Designing a minibinder against a bacterial DUF5069 protein

A phenylalanine on one of the target's helices lay at the heart of this site, with a methionine nearby and charged side chains around the edge. The target was a bacterial DUF5069 domain-containing protein, possibly a single domain of it, and the binder was a helical miniprotein of 93 residues.

Target sequence: MQVNGLRSPFQKGSGLYHFSRMLDKIRLHQAGQLPEEYHPNFGLRAGLDGHLCGFLGVEHADVYERVRQGGSDDEVAEWCFQRGLRPSKMQLRIWNEFARKFGWNDIAAKFLARMKQEDGLEHRTDIVTAFELIDLREGREGESPNET

Starting binder sequence: SREDSERKLEEILAELRELGASEEDLQEIRRLLSEDPDAAVDKLNEVVDRLVARKNFSKAELRQLKKIKKRFIYLRFQVMVEQAEEAEEREEQ

Folding the sequences together gives this model.
Amino acid sequence: MQVNGLRSPFQKGSGLYHFSRMLDKIRLHQAGQLPEEYHPNFGLRAGLDGHLCGFLGVEHADVYERVRQGGSDDEVAEWCFQRGLRPSKMQLRIWNEFARKFGWNDIAAKFLARMKQEDGLEHRTDIVTAFELIDLREGREGESPNET
Amino acid sequence: SREDSERKLEEILAELRELGASEEDLQEIRRLLSEDPDAAVDKLNEVVDRLVARKNFSKAELRQLKKIKKRFIYLRFQVMVEQAEEAEEREEQ
């Protein structure tokens, strides 16, 4: 399900997987509406928030404050690009291929396995990335990444 | 940061202490998190299972214990990444 206003990590923002979702989490947190289950991962350096901010050369706390000031996703992205990295087309591809595979045969693999165990999903050997697990948990399993 | 990870660890240990975990078990969890993070998760689960077997917890307390387990999995992931970063820095020097 089931968190109103929280987009899939597959949905791109300014060419970047996870960016739209990260801003949704920040907005939900600022409104006091981010469910407790999402708090341990919020802005976690080891997680996708931390990796995206590291890729862009910004701090999650600074993005948090920028979002508090309002504006569209595109305005926040432009602010990030001016302070840090404005990614080339090649750099966007590198981030996007990393992000959509996060959890598969990489540093996050054991973390994903433990989370699947906690969810009773050990049998789901077809779910091998964080993006897939997120969409399963939130009721989007089997949806096209490009659906509106 | 290591300071942020240490703070989160102490919050989890304090909650477990309030729920009845022994100081011996809490110190072992702390030791394992730095030395063998996978074993730390297994130890925390063992401690929680023993508490549940010996005590009559409310539904709210059982939900708190489930949240503690998930929070610790995220903490272990953060600690593992911090350790990998430190090892990379030593290799570069």

All structures were computed, and every gain or loss in binding is a model's prediction about the interface, not a measurement.

The binder's fourth helix lay across that phenylalanine, target F111, while its third helix approached target K110 and R114. Each variant was made from and compared with the parent sequence, meaning the best design up to that point.

1. The variant with V41→I, K70→L and Y74→P was expected to be a much weaker binder. Binder Y74 had rested against target P40, N41, L44, F111 and M115, whereas proline reached only P40 and F111. L70 touched target E118 but gave up lysine's salt bridge to D119, and binder K69 lost its bridge to E118. I41 still met target R114. A helix-disrupting proline was a likely culprit, though it was not tested alone.

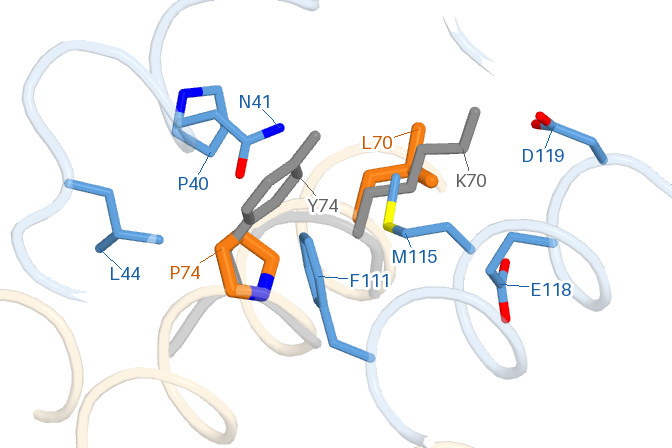
Binder Y74→P and K70→L near target P40, F111, M115, E118 and D119, with old side chains in gray, new ones in orange and target residues in blue. Each close-up shows one of several predicted models, with close polar atoms joined by dashes; the text counts only contacts that most of the models share.

2. For K70→R, M80→L and V81→I together, the predicted effect was strongly negative. In the parent sequence, K70 had paired with target D119, M80 had grazed I107 and V81 had leaned on A46. The variant could not be placed reliably on the target, so there were no new contacts to explain why such conservative mutations fared so poorly.

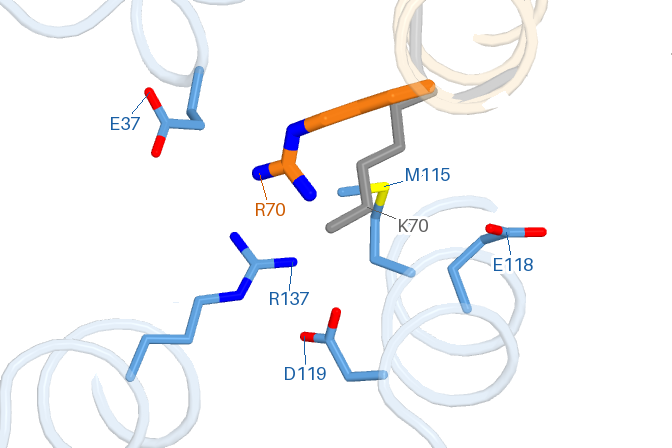
Binder K70→R laid onto the parent's pose, near target M115, E118, D119 and R137.

3. K70→P alone was expected to weaken binding greatly. Proline made no lasting contact in place of the salt bridge to target D119. Binder K69 also lost its bridge to target E118, and binder D38 its backbone hydrogen bond to target R114. Proline lacks the amide hydrogen that a helix needs, so local distortion may have spread the damage.

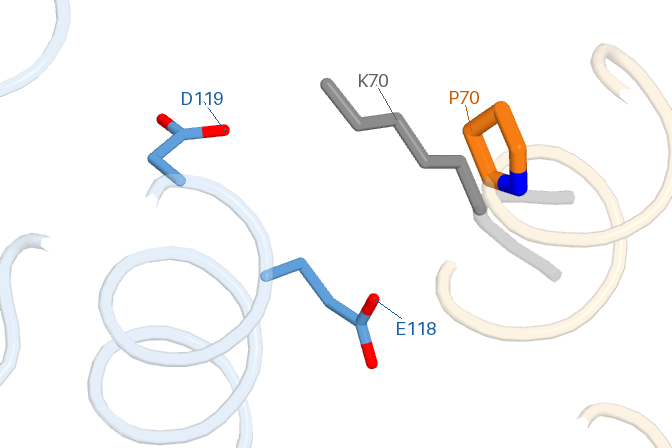
Binder K70→P beside target E118 and D119.

4. Y74→F gave what was expected to be a far weaker binder. The ring still lay against target P40, N41, L44, F111 and M115, and the only contact lost was the distant backbone hydrogen bond between binder D38 and target R114. Tyrosine's hydroxyl evidently mattered to the prediction, but the contacts did not show why.

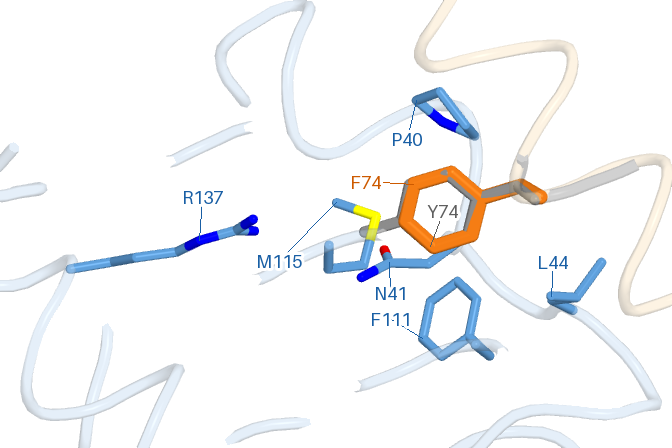
Binder Y74→F among target P40, N41, L44, F111, M115 and R137.

5. The predicted effect of D38→P was severely negative. From the third helix, D38 had formed a salt bridge with target K110 and a backbone hydrogen bond to R114. Proline removed the charge and constrained the backbone, either of which could have loosened this edge of the interface. No trustworthy binding arrangement emerged to distinguish the two.

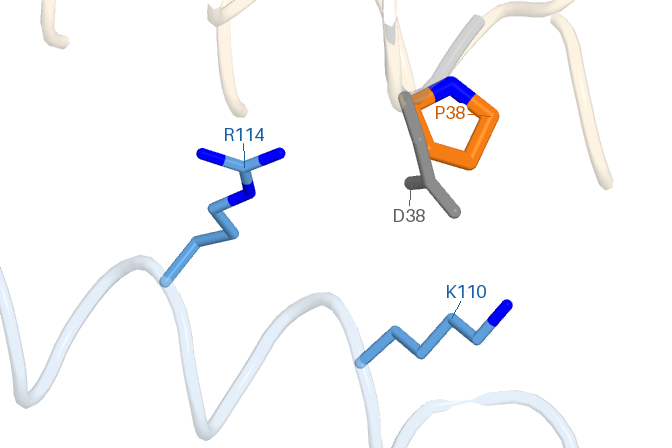
Binder D38→P laid onto the parent's pose, beside target K110 and R114.

6. Combining D38→N with K69→D was also expected to make a much weaker binder. Asparagine could not replace the salt bridge to target K110, and aspartate put a negative charge where lysine had paired with target E118. Both mutations plausibly spoiled the charge match, but the complex was too uncertain to interpret. The starting design remained the parent sequence.

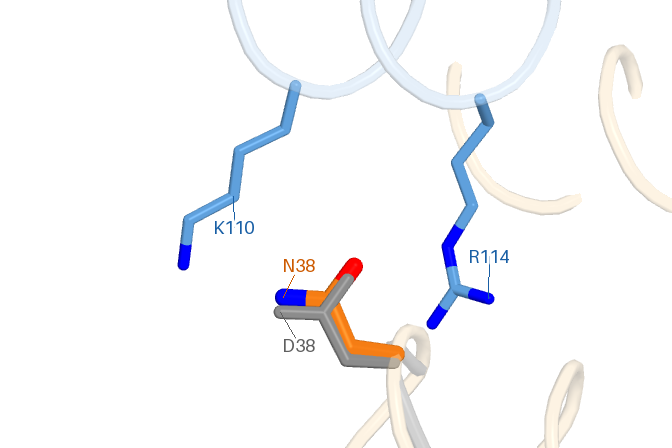
Binder D38→N laid onto the parent's pose, beside target K110 and R114.

7. With K70→Y, the variant was expected to be a stronger binder. Lysine had paired with target D119 but also sat near the positive R137. Tyrosine lay along target M115, E118 and D119 and formed a hydrogen bond to D119. Added packing and relief from repulsion probably outweighed the lost salt bridge, as well as a lost hydrogen bond from binder Q78 to the backbone of target A46. This variant became the parent sequence.

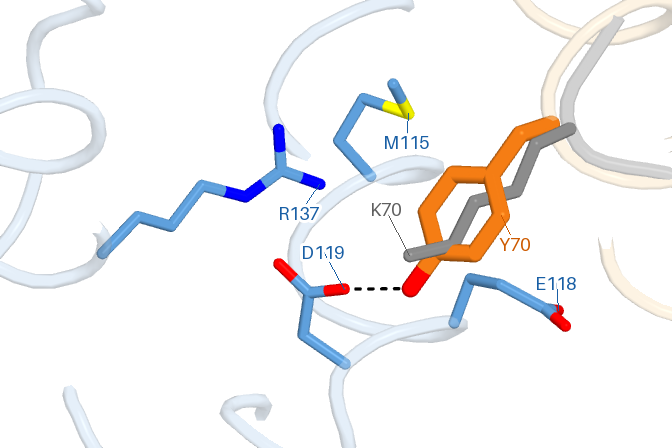
Binder K70→Y near target M115, E118, D119 and R137.

8. Q78→E and A84→E together had a positive predicted effect. Glutamate at 78 stayed against target L44, as glutamine had, while the longer side chain at 84 reached target I107, which alanine had not steadily touched. That extra reach may have helped, although neither mutation was tested separately. Both were carried forward.

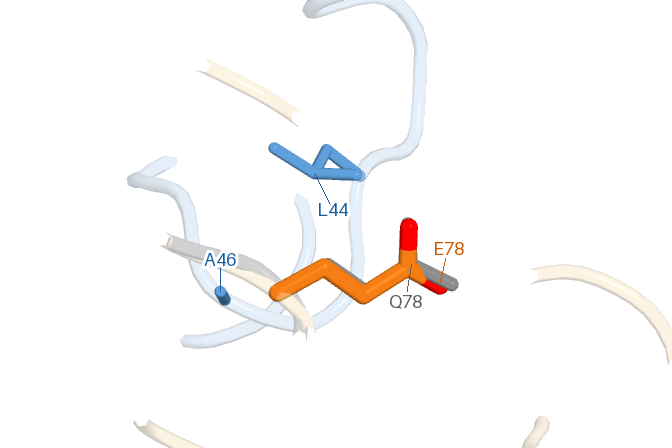
Binder Q78→E beside target L44 and A46.

9. A far weaker binder was expected from D42→N with K69→H. D42 had formed a salt bridge with target R114, and K69 another with target E118. Asparagine is neutral and histidine mostly so, which suggested that both pairings were sacrificed. The model found no dependable placement for this variant, and each mutation's share was unknown.

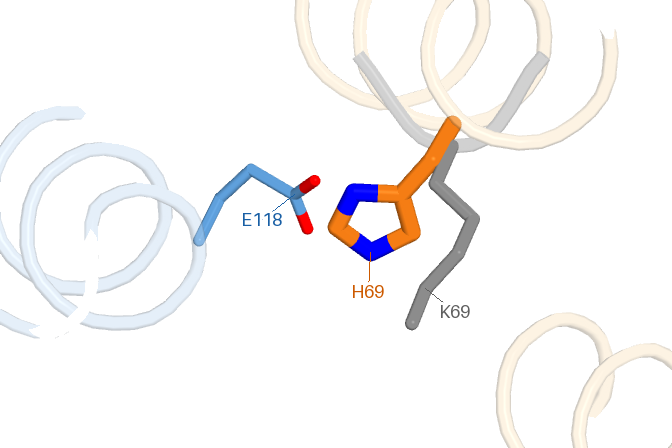
Binder K69→H beside target E118.

10. E61→Q left predicted binding essentially unchanged. Neither side chain made sustained contact with the target from this part of the fourth helix, so removing the charge presumably cost little. The parent sequence kept E61.

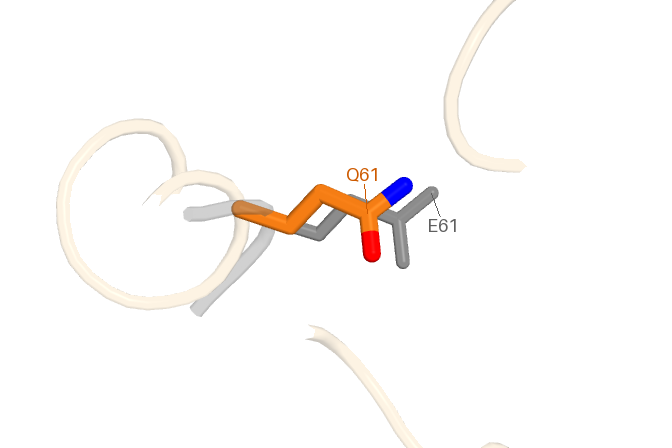
Binder E61→Q, with no target residue close enough to be drawn.

11. The I73→V variant was expected to be a weaker binder. Isoleucine had nestled among target F111, R114, M115 and E118. Valine, one carbon smaller, no longer reached E118, and binder V81 lost a contact with target I107. The smaller side chain probably filled this central space less well, so I73 stayed.

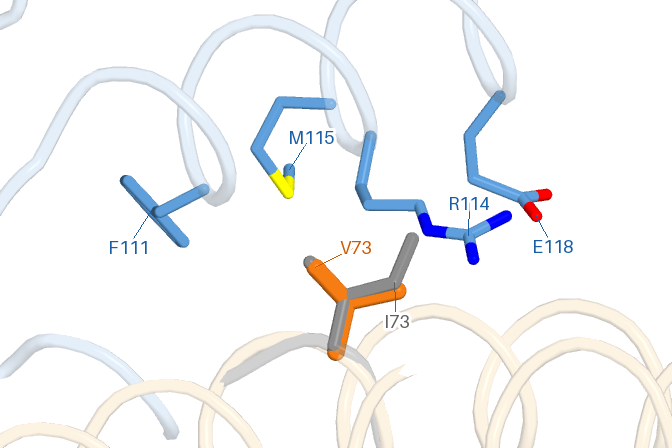
Binder I73→V among target F111, R114, M115 and E118.

12. For Y70→R with F77→L, the predicted effect was negative. Arginine formed a salt bridge with target D119, but lost M115 and put a positive charge back near R137. Leucine kept the contacts that F77 had made with target A46, A108 and F111, yet fell short of F102. Binder I73 also parted from target E118, and binder E78 from target L44. Either ring's removal could have contributed, and both rings were retained.

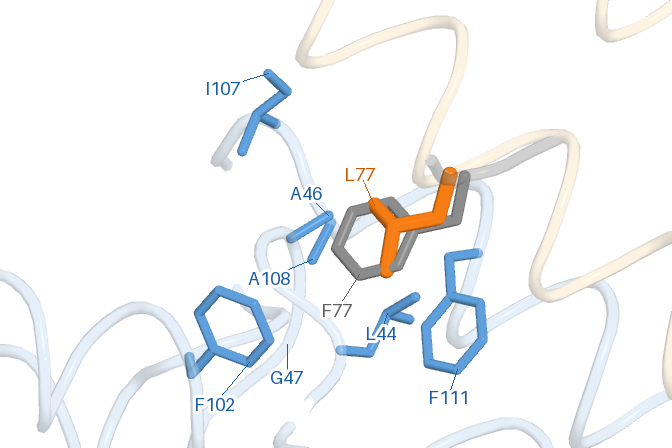
Binder F77→L among target L44, A46, G47, F102, I107, A108 and F111.

13. The variant with K67→A, M80→E and E84→L was expected to be a stronger binder. Alanine gave up a salt bridge to target E36. E80 brushed target I107 and K110, where methionine had made no steady contact, and L84 touched I107 more lightly than glutamate had. An acid near K110 and a nonpolar group near I107 made chemical sense, but such faint contacts did not clearly explain the gain. All three mutations entered the parent sequence.

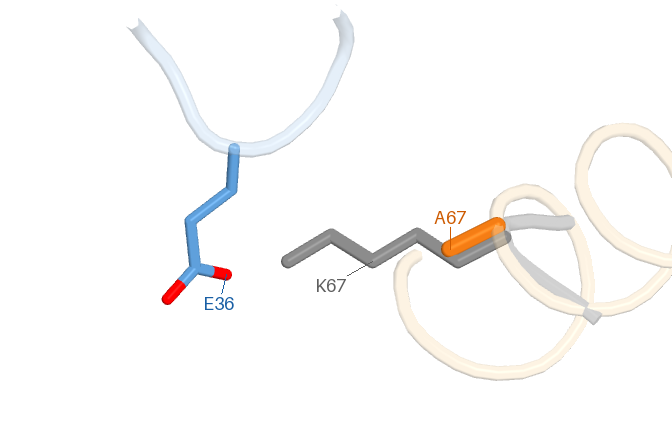
Binder K67→A near target E36.

14. Y70→F, E80→D and E85→D together were expected to weaken binding. Phenylalanine still lay against target M115 and E118 but had no hydroxyl to bond with D119. The shorter D80 lost the light contacts with target I107 and K110, while D85 preserved the salt bridge to target R45. The missing hydrogen bond was a plausible cause, though not an isolated one, and the mutations were dropped.

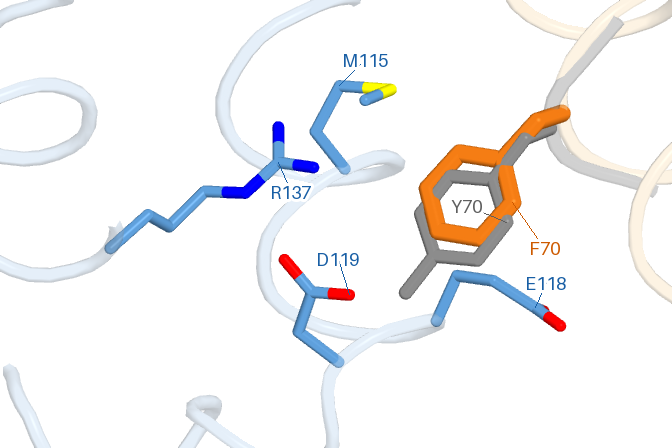
Binder Y70→F near target M115, E118, D119 and R137.

15. Y70→W had a strongly negative predicted effect. Tryptophan spread over target M115, E118, D119 and R137, but tyrosine's hydrogen bond to D119 was gone, and binder I73 lost contact with target M115. The larger ring may have crowded the site and disturbed its neighbor's fit. Covering more of the target was not enough, and Y70 stayed.

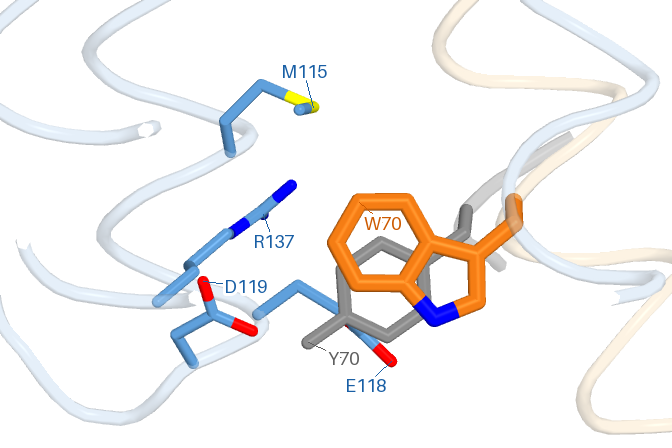
Binder Y70→W near target M115, E118, D119 and R137.

16. With I73→A, a much weaker binder was expected. Alanine only skimmed target F111 and M115 and no longer reached R114 or E118. Binder D38 regained a salt bridge with target K110, which did not make up the loss. The order of isoleucine, then valine, then alanine suggested that predicted binding depended on filling this space.

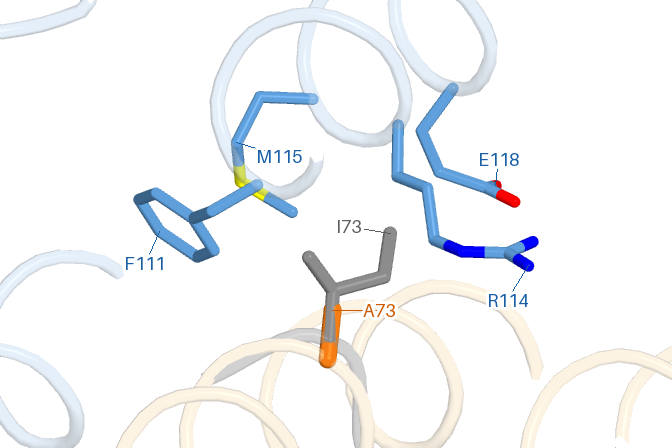
Binder I73→A among target F111, R114, M115 and E118.

The best design overall was variant 13, which was expected to be a far stronger binder than the starting design and had a confidently modelled interface. Relative to the start, it carried K67→A, K70→Y, Q78→E, M80→E and A84→L.

Final binder sequence: SREDSERKLEEILAELRELGASEEDLQEIRRLLSEDPDAAVDKLNEVVDRLVARKNFSKAELRQLKAIKYRFIYLRFEVEVEQLEEAEEREEQ

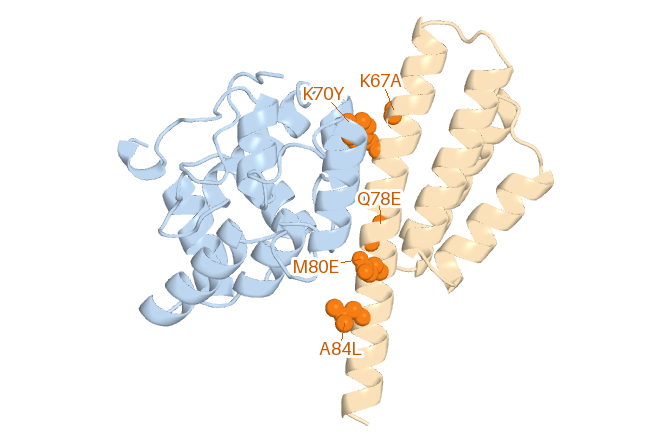
The final complex, with the target in pale blue, the binder in pale orange and side chains that differ from the start as orange spheres.

The predictions favored a helix presenting large nonpolar and aromatic side chains to the surface around target F111 and M115. Binder position 73 did best with isoleucine, and position 74 with tyrosine, hydroxyl included. F77 reached target F102 where leucine could not, although that mutation was never tested alone. At position 70, tyrosine was the best residue tried, probably because it combined a ring against target M115, a hydrogen bond to D119 and no positive charge near R137.

Around this core, the favored design matched the target's charges. Binder D38 and D42 paired with target R114, binder K66 and K69 with target E118, and binder E85 with target R45. Further packing came from binder V41, R71, R76, E78 and V81, against target R114, P40, K110, L44 and A46 respectively. The charge at binder position 61 and the salt bridge from position 67 appeared dispensable.

The predictions argued against proline in the contacting helices, smaller side chains at 73, phenylalanine at 74 and tryptophan at 70. Less directly, since those mutations came in pairs, they also argued against removing the charges that faced target K110, R114 and E118.